The starting design is a helical minibinder of 77 residues, modelled against a bacterial DinB family protein.

Target: MLPSPLRIEPIAGYTPTIGRLVGMLSYARSTTLAAVRGLTIPELDHLHDAESNSIGALLAHMAAVERSYQVLTFEARLLSAQEQAQWSTALQLGAAGRRALRGEPLEHYLDALAAARRSTLEALAARDDDWLERSVGPAPAINAHWAWFHVAEDEVNHRGQIRWLRARLPKPDTSEAVT

Starting design: DFADEFFAALSRSDLEALFRYLRGSEQGNAAGYEDFVRIMRDSANPRVREAFFAAYMILLTDDNRDFLRRVERALRR

Predicted structure:
């Protein structure tokens, strides 16, 4: 992979602050993609211990988080009861996540991340920097600016967890070497 | 982290509604969600509305196991 410039700058097609957020989101995504390159289904499903999340579950989580913030900020609403029921496992992880979020190839997770990101980028291109400063929710608890920073923050945090988990995956064919 | 002030602002019935929502979310379903949303939107007390929105945001941002346990402990008092 060729090195990318380490610059956060305005991006054509976006207003200046939104463009910088897009740059942050895109850089964070590039680090996630590098961290998961070439992982197989068993590696994506691997549970480090009884309390851990798998790498696949963390990828599913990031897509669900991005989708949830789309609903909250672009549609100005909470999840529907149906969406809550559908997305709750990927959002909350835990024992339900360990049971349910497994058996999928890397492409499954990357496609979900890419599809969510395409919707995000299209919606951000239709907004301006004033929109970022609008409050979200029943009081000025958060604004859209914080929300989209947090989507990047969530990904960076989980990419750190993914790198930690990957470094500790079982080696392939170790059982063959003993026989 | 939640301050004791967060739980002190909530009535017992608010805490029960919050607990049902958090439990349902942990189980991967929407049990208690409609009541939760109604309180967050409609409570006459703005501190309750803000606390419920903060709880919604915790579920969007954090592993909620410690938070669920803290709500459960508050209900047992």
């Amino acid at each position: 992979m060729l090195p990318s410039p380490l610059r956060i700058e305005p991006i054509a097609g976006y207003t200046p602050t939104i463009g910088r957020l897009v740059g942050m989101l895109s850089y964070a995504r590039s680090t996630t993609l590098a961290a998961v390159r070439g992982l197989t289904i068993p590696e994506l499903d691997h549970l480090h211990d009884a309390e851990s999340n798998s790498i696949g579950a963390l990828l599913a989580h990031m897509a669900a988080v991005e989708r949830s913030y789309q609903v909250l900020t672009f549609e100005a609403r909470l999840l529907s009861a149906q969406e809550q029921a559908q997305w709750s496992t990927a959002l909350q992880l835990g024992a339900a996540g360990r049971r349910a979020l497994r058996g999928e190839p890397l492409e499954h997770y990357l496609d979900a991340l890419a599809a969510a990101r395409r919707s995000t980028l299209e919606a951000l291109a239709a907004r301006d920097d004033d929109w970022l400063e609008r409050s979200v929710g029943p009081a000025p608890a958060i604004n859209a600016h914080w929300a989209w920073f947090h989507v990047a923050e969530d990904e960076v945090n989980h990419r750190g967890q993914i790198r930690w988990l990957r470094a500790r995956l079982p080696k392939p064919d170790t059982s063959e070497a003993v026989t | 982290d939640f301050a004791d002030e967060f739980f002190a602002a909530l009535s017992r019935s608010d805490l029960e509604a919050l607990f049902r929502y958090l439990r349902g979310s942990e189980q991967g379903n929407a049990a208690g969600y409609e009541d939760f949303v109604r309180i967050m939107r409609d409570s006459a007390n703005p501190r309750v509305r803000e606390a419920f929105f903060a709880a919604y945001m915790i579920l969007l941002t954090d592993d909620n196991r410690d938070f669920l346990r803290r709500v459960e402990r508050a209900l047992r008092r």

The binder's fourth helix supplies much of the interface, with F53, M57 and L60 lying against a largely hydrophobic target surface that includes Y69, L91 and I142. Binder Y33 and Y56 hydrogen-bond to the backbone of target L79, while binder S25, L59 and N64 meet target Q92. All structures and outcomes here are computer predictions, not measurements. Each trial makes replacements in the incumbent, the best design so far.

Problem: Binder A30 sits in a loop against target Q84 and A85. What does A30G do?

Solution: The variant is predicted to bind worse. Glycine only grazes target A85 and S88, although binder E34 gains contact with target A81. Alanine's methyl group probably provides useful packing and steadies the loop.

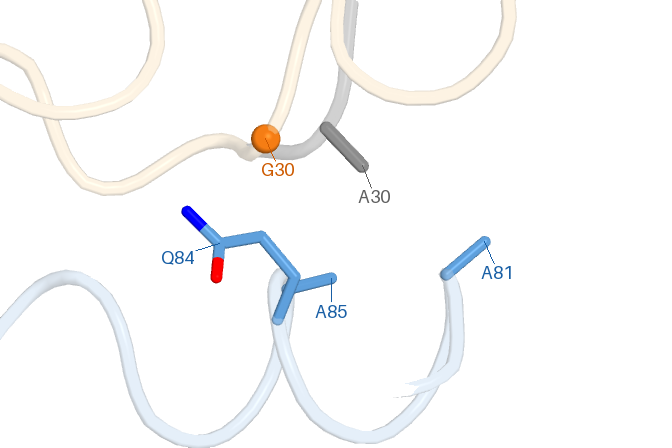
A30G beside target A81, Q84 and A85, with the old side chain gray, the new one orange and target residues blue. Here and below, any dashes link polar atoms that lie close in one sampled model; the text goes by what most predictions agree on, which may be fewer bonds.

Problem: Binder S25 and L59 both rest on target Q92, and their backbones hydrogen-bond to target S88 and Q92, respectively. How do S25A and L59S fare together?

Solution: The modelled interface improves, making this the incumbent. A25 still rests on target Q92, and S59 keeps the backbone bond to it. Alanine may stabilize the second helix, or serine may suit this polar spot better than leucine.

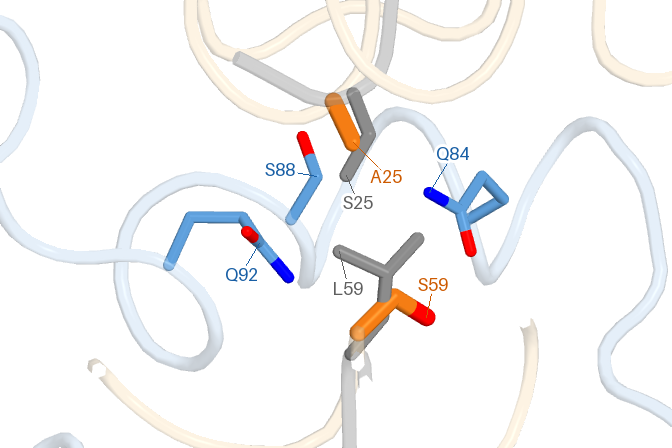
S25A and L59S with target Q84, S88 and Q92.

Problem: Binder N29, Y33 and N64 hydrogen-bond to target S88, L79 and Q92, respectively, and binder F53 lies on target G137, P138 and A141. What follows from N29R, Y33N, F53W and N64Y?

Solution: Predicted binding is far worse, and the binder has no reliable placement. Losing the ring at 33 or enlarging the one at 53 could be responsible, but no single replacement can be blamed.

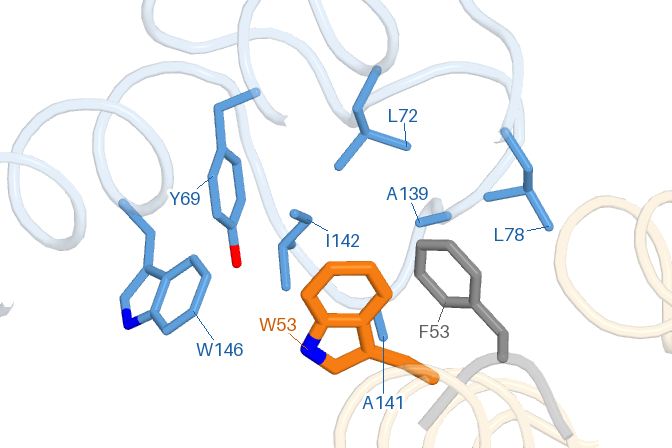
F53W among target Y69, L72, L78, I142 and W146.

Problem: In the fourth helix, Y56 touches target L78 and bonds to the L79 backbone, while binder L60 sits against target Y69 and L91. What about Y56E with L60A?

Solution: The pair is computed to be highly unfavorable, with no dependable bound arrangement. Putting a charge beside a leucine while shrinking another side chain plausibly strips away too much hydrophobic packing.

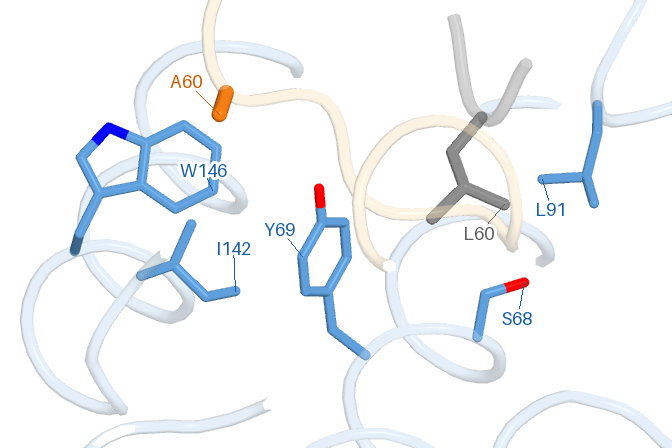
L60A, overlaid on the earlier design's pose, with target S68, Y69 and L91.

Problem: Binder A25 touches target Q92, and the backbone of binder N29 bonds to target S88. What happens with A25L and N29R?

Solution: The modelled interface deteriorates. L25 reaches target Q84 as well as Q92, but R29 loses the bond and only brushes S88. Longer side chains may displace this stretch of backbone.

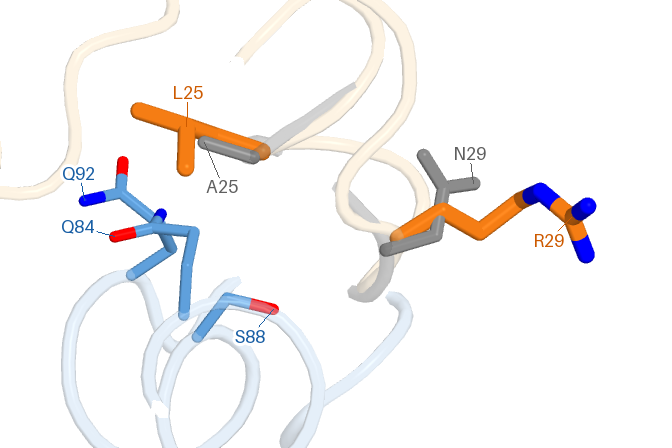
A25L and N29R near target Q84, S88 and Q92.

Problem: Binder N29 and Y56 bond to target S88 and L79, and binder M57 touches target Y69, L72, I142 and W146. Binder D62 makes only glancing contacts. How do N29Q, Y56I, M57V and D62Q fare?

Solution: This variant is predicted to bind much worse. Both hydrogen bonds disappear, V57 retains only target W146, and Q62 remains peripheral. Isoleucine lacks tyrosine's hydroxyl and valine lacks methionine's reach, so both are plausible contributors.

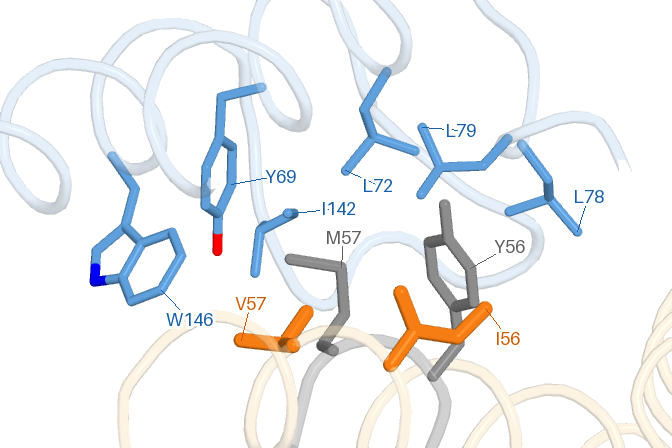
M57V and Y56I with target Y69, L72, L78, L79, I142 and W146.

Problem: In the third helix, Y33 lies along target L79, S80, A81 and Q84, bonding to the L79 backbone. What does Y33W do?

Solution: It is computed to be strongly unfavorable. Tryptophan keeps all those contacts and adds target L78, so the contacts do not explain the result. The larger ring may fit with strain.

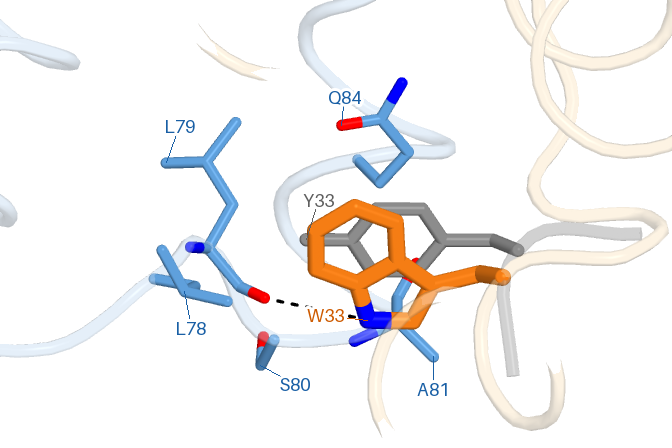
Y33W against target L78, L79, S80, A81 and Q84.

Problem: Binder T61, at the end of the fourth helix, skims target H61, L91 and Q92. What comes of T61D?

Solution: Predicted binding gets better, and T61D is carried forward. Aspartate only brushes target H61 and L91, leaving no clear explanation in the contacts. A carboxylate might suit the nearby histidines.

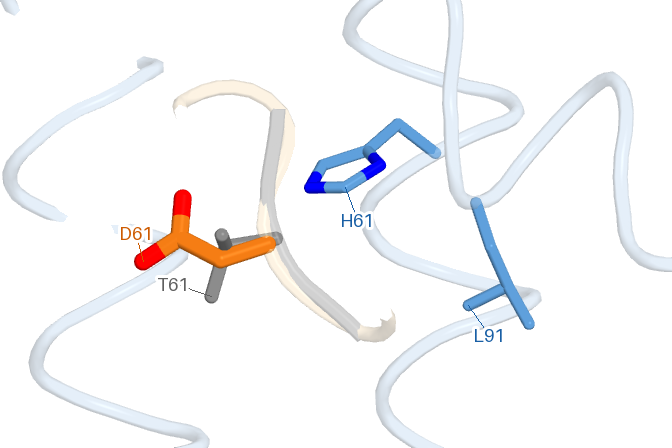
T61D beside target H61 and L91.

Problem: Binder G28 lightly touches target A85, S88, T89 and A96, and binder A30 rests on target Q84 and A85. How does the loop respond to G28D and A30Y?

Solution: The modelled interface deteriorates sharply. D28 makes little contact. Binder Y30 and Y21 gain hydrogen bonds to target S88 and Q84, but binder N64 loses its bond to target Q92. Added bulk may shift the binder, or the loop may need glycine's flexibility.

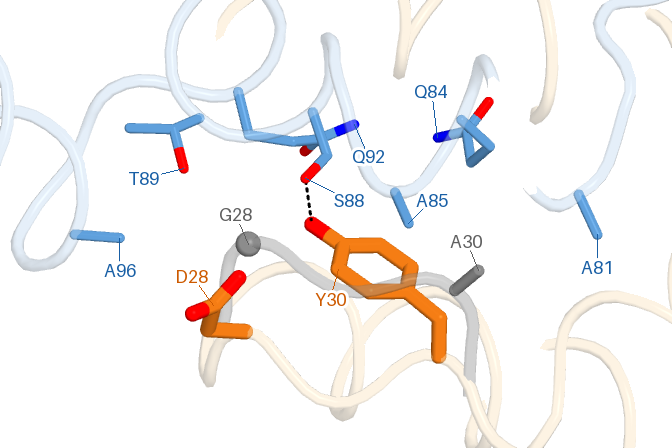
A30Y and G28D near target Q84, A85, S88, T89 and A96.

Problem: Binder E26 grazes target Q92 and A96, and binder M40 touches target L78 and P138. Binder M57 meets target Y69, L72 and W146, while binder D62 rests on target L93. What about E26Q, M40A, M57L and D62G?

Solution: The combination is computed to be favorable and becomes the incumbent. Q26 and A40 make little contact, L57 rests on target Y69, and binder F53 gains target L78. G62 forms a backbone-to-backbone hydrogen bond with target L91. Glycine's flexibility may allow that approach, though its contribution is not isolated.

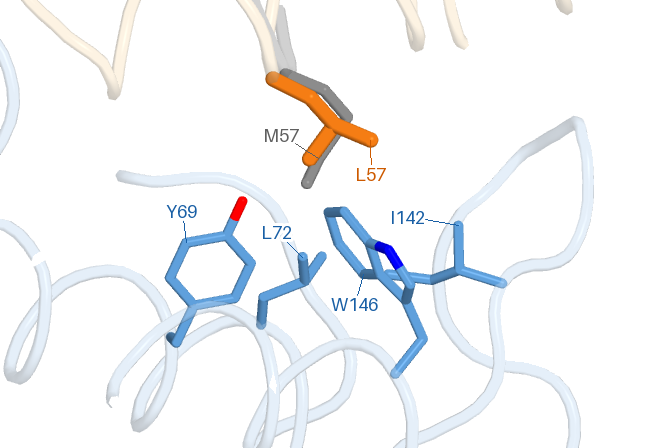
M57L with target Y69, L72, I142 and W146.

Problem: Binder Q27 skims target A96 and R99, and binder A30 touches target Q84 and A85. Binder E50 rests on target P140, and binder R65 forms a salt bridge with target E51. What do Q27M, A30G, E50P and R65L do?

Solution: Predicted binding is about the same, so the incumbent stays. M27 remains marginal, G30 and L65 lose steady contact, and P50 spreads across target P138, A139 and P140. Since A30G alone was unfavorable earlier, proline's packing may be offsetting a loss.

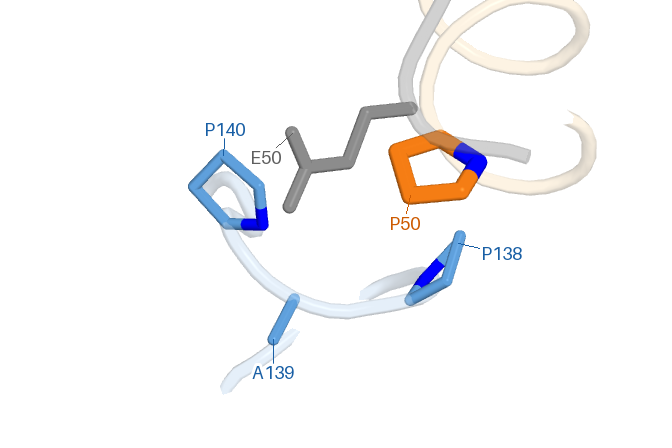
E50P beside target P138, A139 and P140.

Problem: Binder A40 just reaches target P138, while binder L60 sits on target S68, Y69 and L91. How do A40E and L60M fare?

Solution: The modelled interface is neither better nor worse, and neither replacement is kept. E40 gains target L78 as binder V37 loses it, and M60 holds only target Y69. Binder S59 adds a hydrogen bond to target Q92. Gains and losses may cancel.

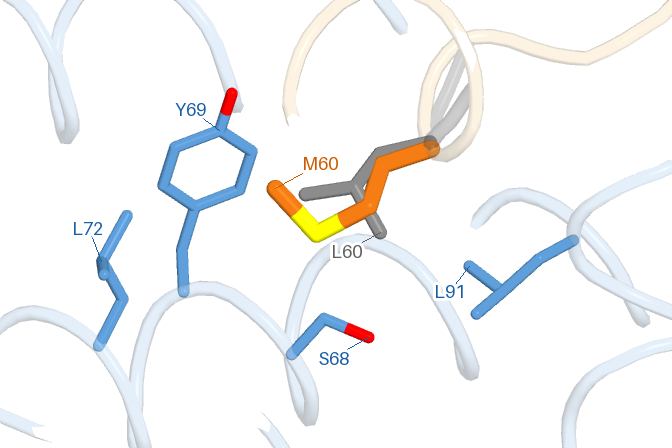
L60M among target S68, Y69, L72 and L91.

Problem: Binder Y33 and Y56 bond to the backbone of target L79, binder E50 touches target P140, and binder S59 grazes target L91 and Q92. What follows from Y33H, E50D, Y56I and S59A?

Solution: The design is predicted to bind far worse. H33 keeps its bond and adds another to target A81, A59 bonds through its backbone to target Q92, and D50 makes little contact. I56 again loses the bond to target L79, which casts suspicion on Y56I without isolating it.

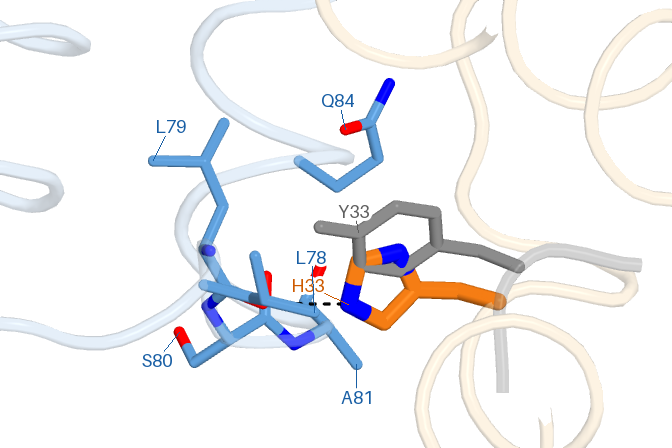
Y33H along target L78, L79, S80, A81 and Q84.

Problem: Binder L60 contacts target S68, Y69 and L91. What does L60M do alone?

Solution: Predicted binding is essentially unchanged, and leucine stays. Methionine keeps target S68 and Y69 but loses L91. A flexible hydrophobic side chain of similar size seems an adequate substitute.

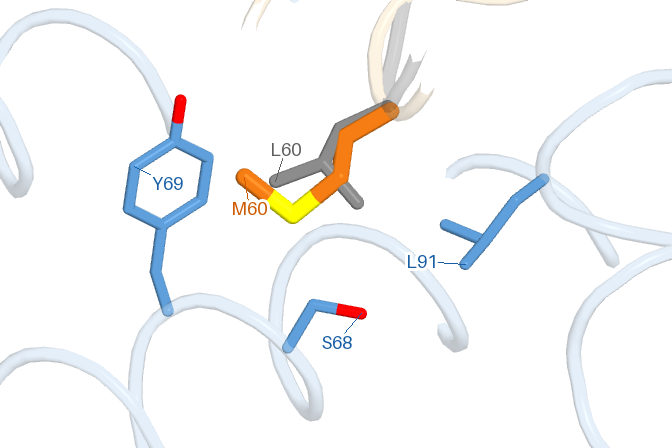
L60M with target S68, Y69 and L91.

Problem: The backbones of binder A25 and G62 hydrogen-bond to target S88 and L91, respectively. What happens with A25R and G62Y?

Solution: The pair is computed to be unfavorable. R25 bonds to target Q92 and Y62 lies against target N53, L93 and H158, but both original backbone bonds vanish. The larger side chains probably prevent the close approach those bonds need.

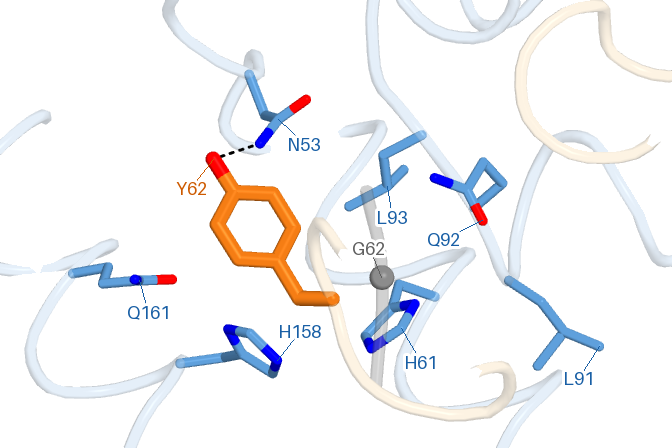
G62Y near target N53, L91, L93 and H158.

Problem: Binder R41 has no lasting target contact, while binder R65 pairs with target E51. What comes of R41E and R65E?

Solution: The modelled interface improves, and both replacements are kept. E41 only skims target L78 and P138, and E65 sits near the like charge of target E51, so their own contacts do not explain it. Binder D61 gains a backbone bond to target H61, and binder D63 bonds to target N53 and rests on L93. The loop may settle more closely, perhaps helped by removing arginine from the vicinity of target R98.

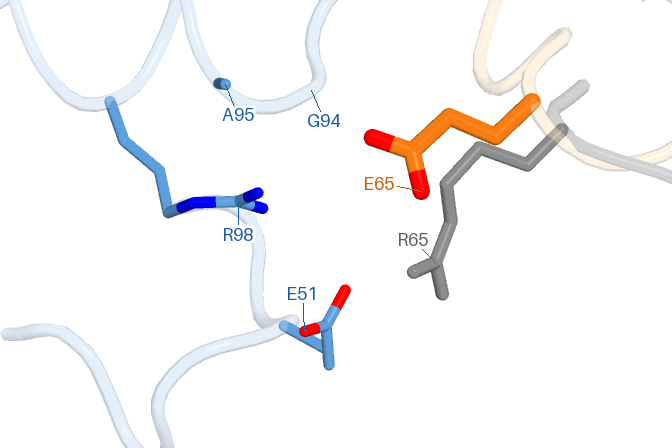
R65E with target E51, G94, A95 and R98.

This last incumbent is the best overall. It carries S25A, E26Q, M40A, R41E, M57L, L59S, T61D, D62G and R65E, and is predicted to bind far better than the start, with a confidently modelled interface.

Final design: DFADEFFAALSRSDLEALFRYLRGAQQGNAAGYEDFVRIAEDSANPRVREAFFAAYLISLDGDNEDFLRRVERALRR

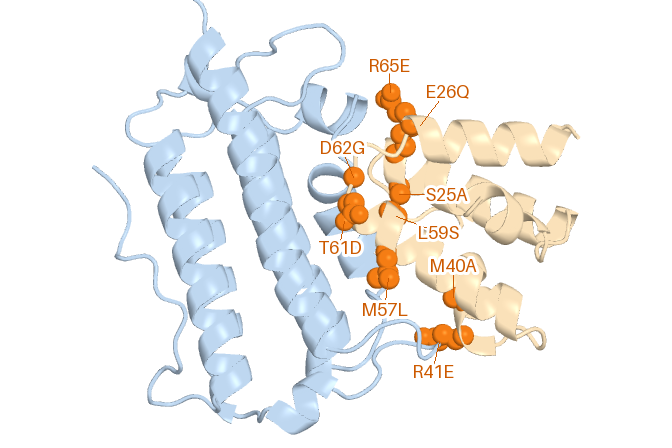
The final complex, with the target pale blue, the binder pale orange and side chains that differ from the start as orange spheres.

Against this target, the predictions favor tyrosines at binder 33 and 56, both bonding to the backbone of target L79. They also favor a hydrophobic face on the fourth helix: phenylalanine at 53 against target L72, L78 and I142, leucine at 57 against Y69 and I142, and leucine or methionine at 60 against S68 and Y69.

Around that core, the favored designs use small or polar residues. Alanines at binder 25 and 30 sit close to target Q92 and Q84. Aspartate at binder 61 bonds to target H61 and H150, glycine at 62 meets the backbone of target L91, and binder S59, D63 and N64 all bond to target Q92. Glutamates at binder 41 and 65 are favored as a pair.

The predictions discourage tryptophan at 33 and, less certainly because other replacements came along, bulk at 25, 30 or 62 and loss of the tyrosine at 56. Extra contacts alone are a poor guide, especially when they cost a hydrogen bond involving the backbone.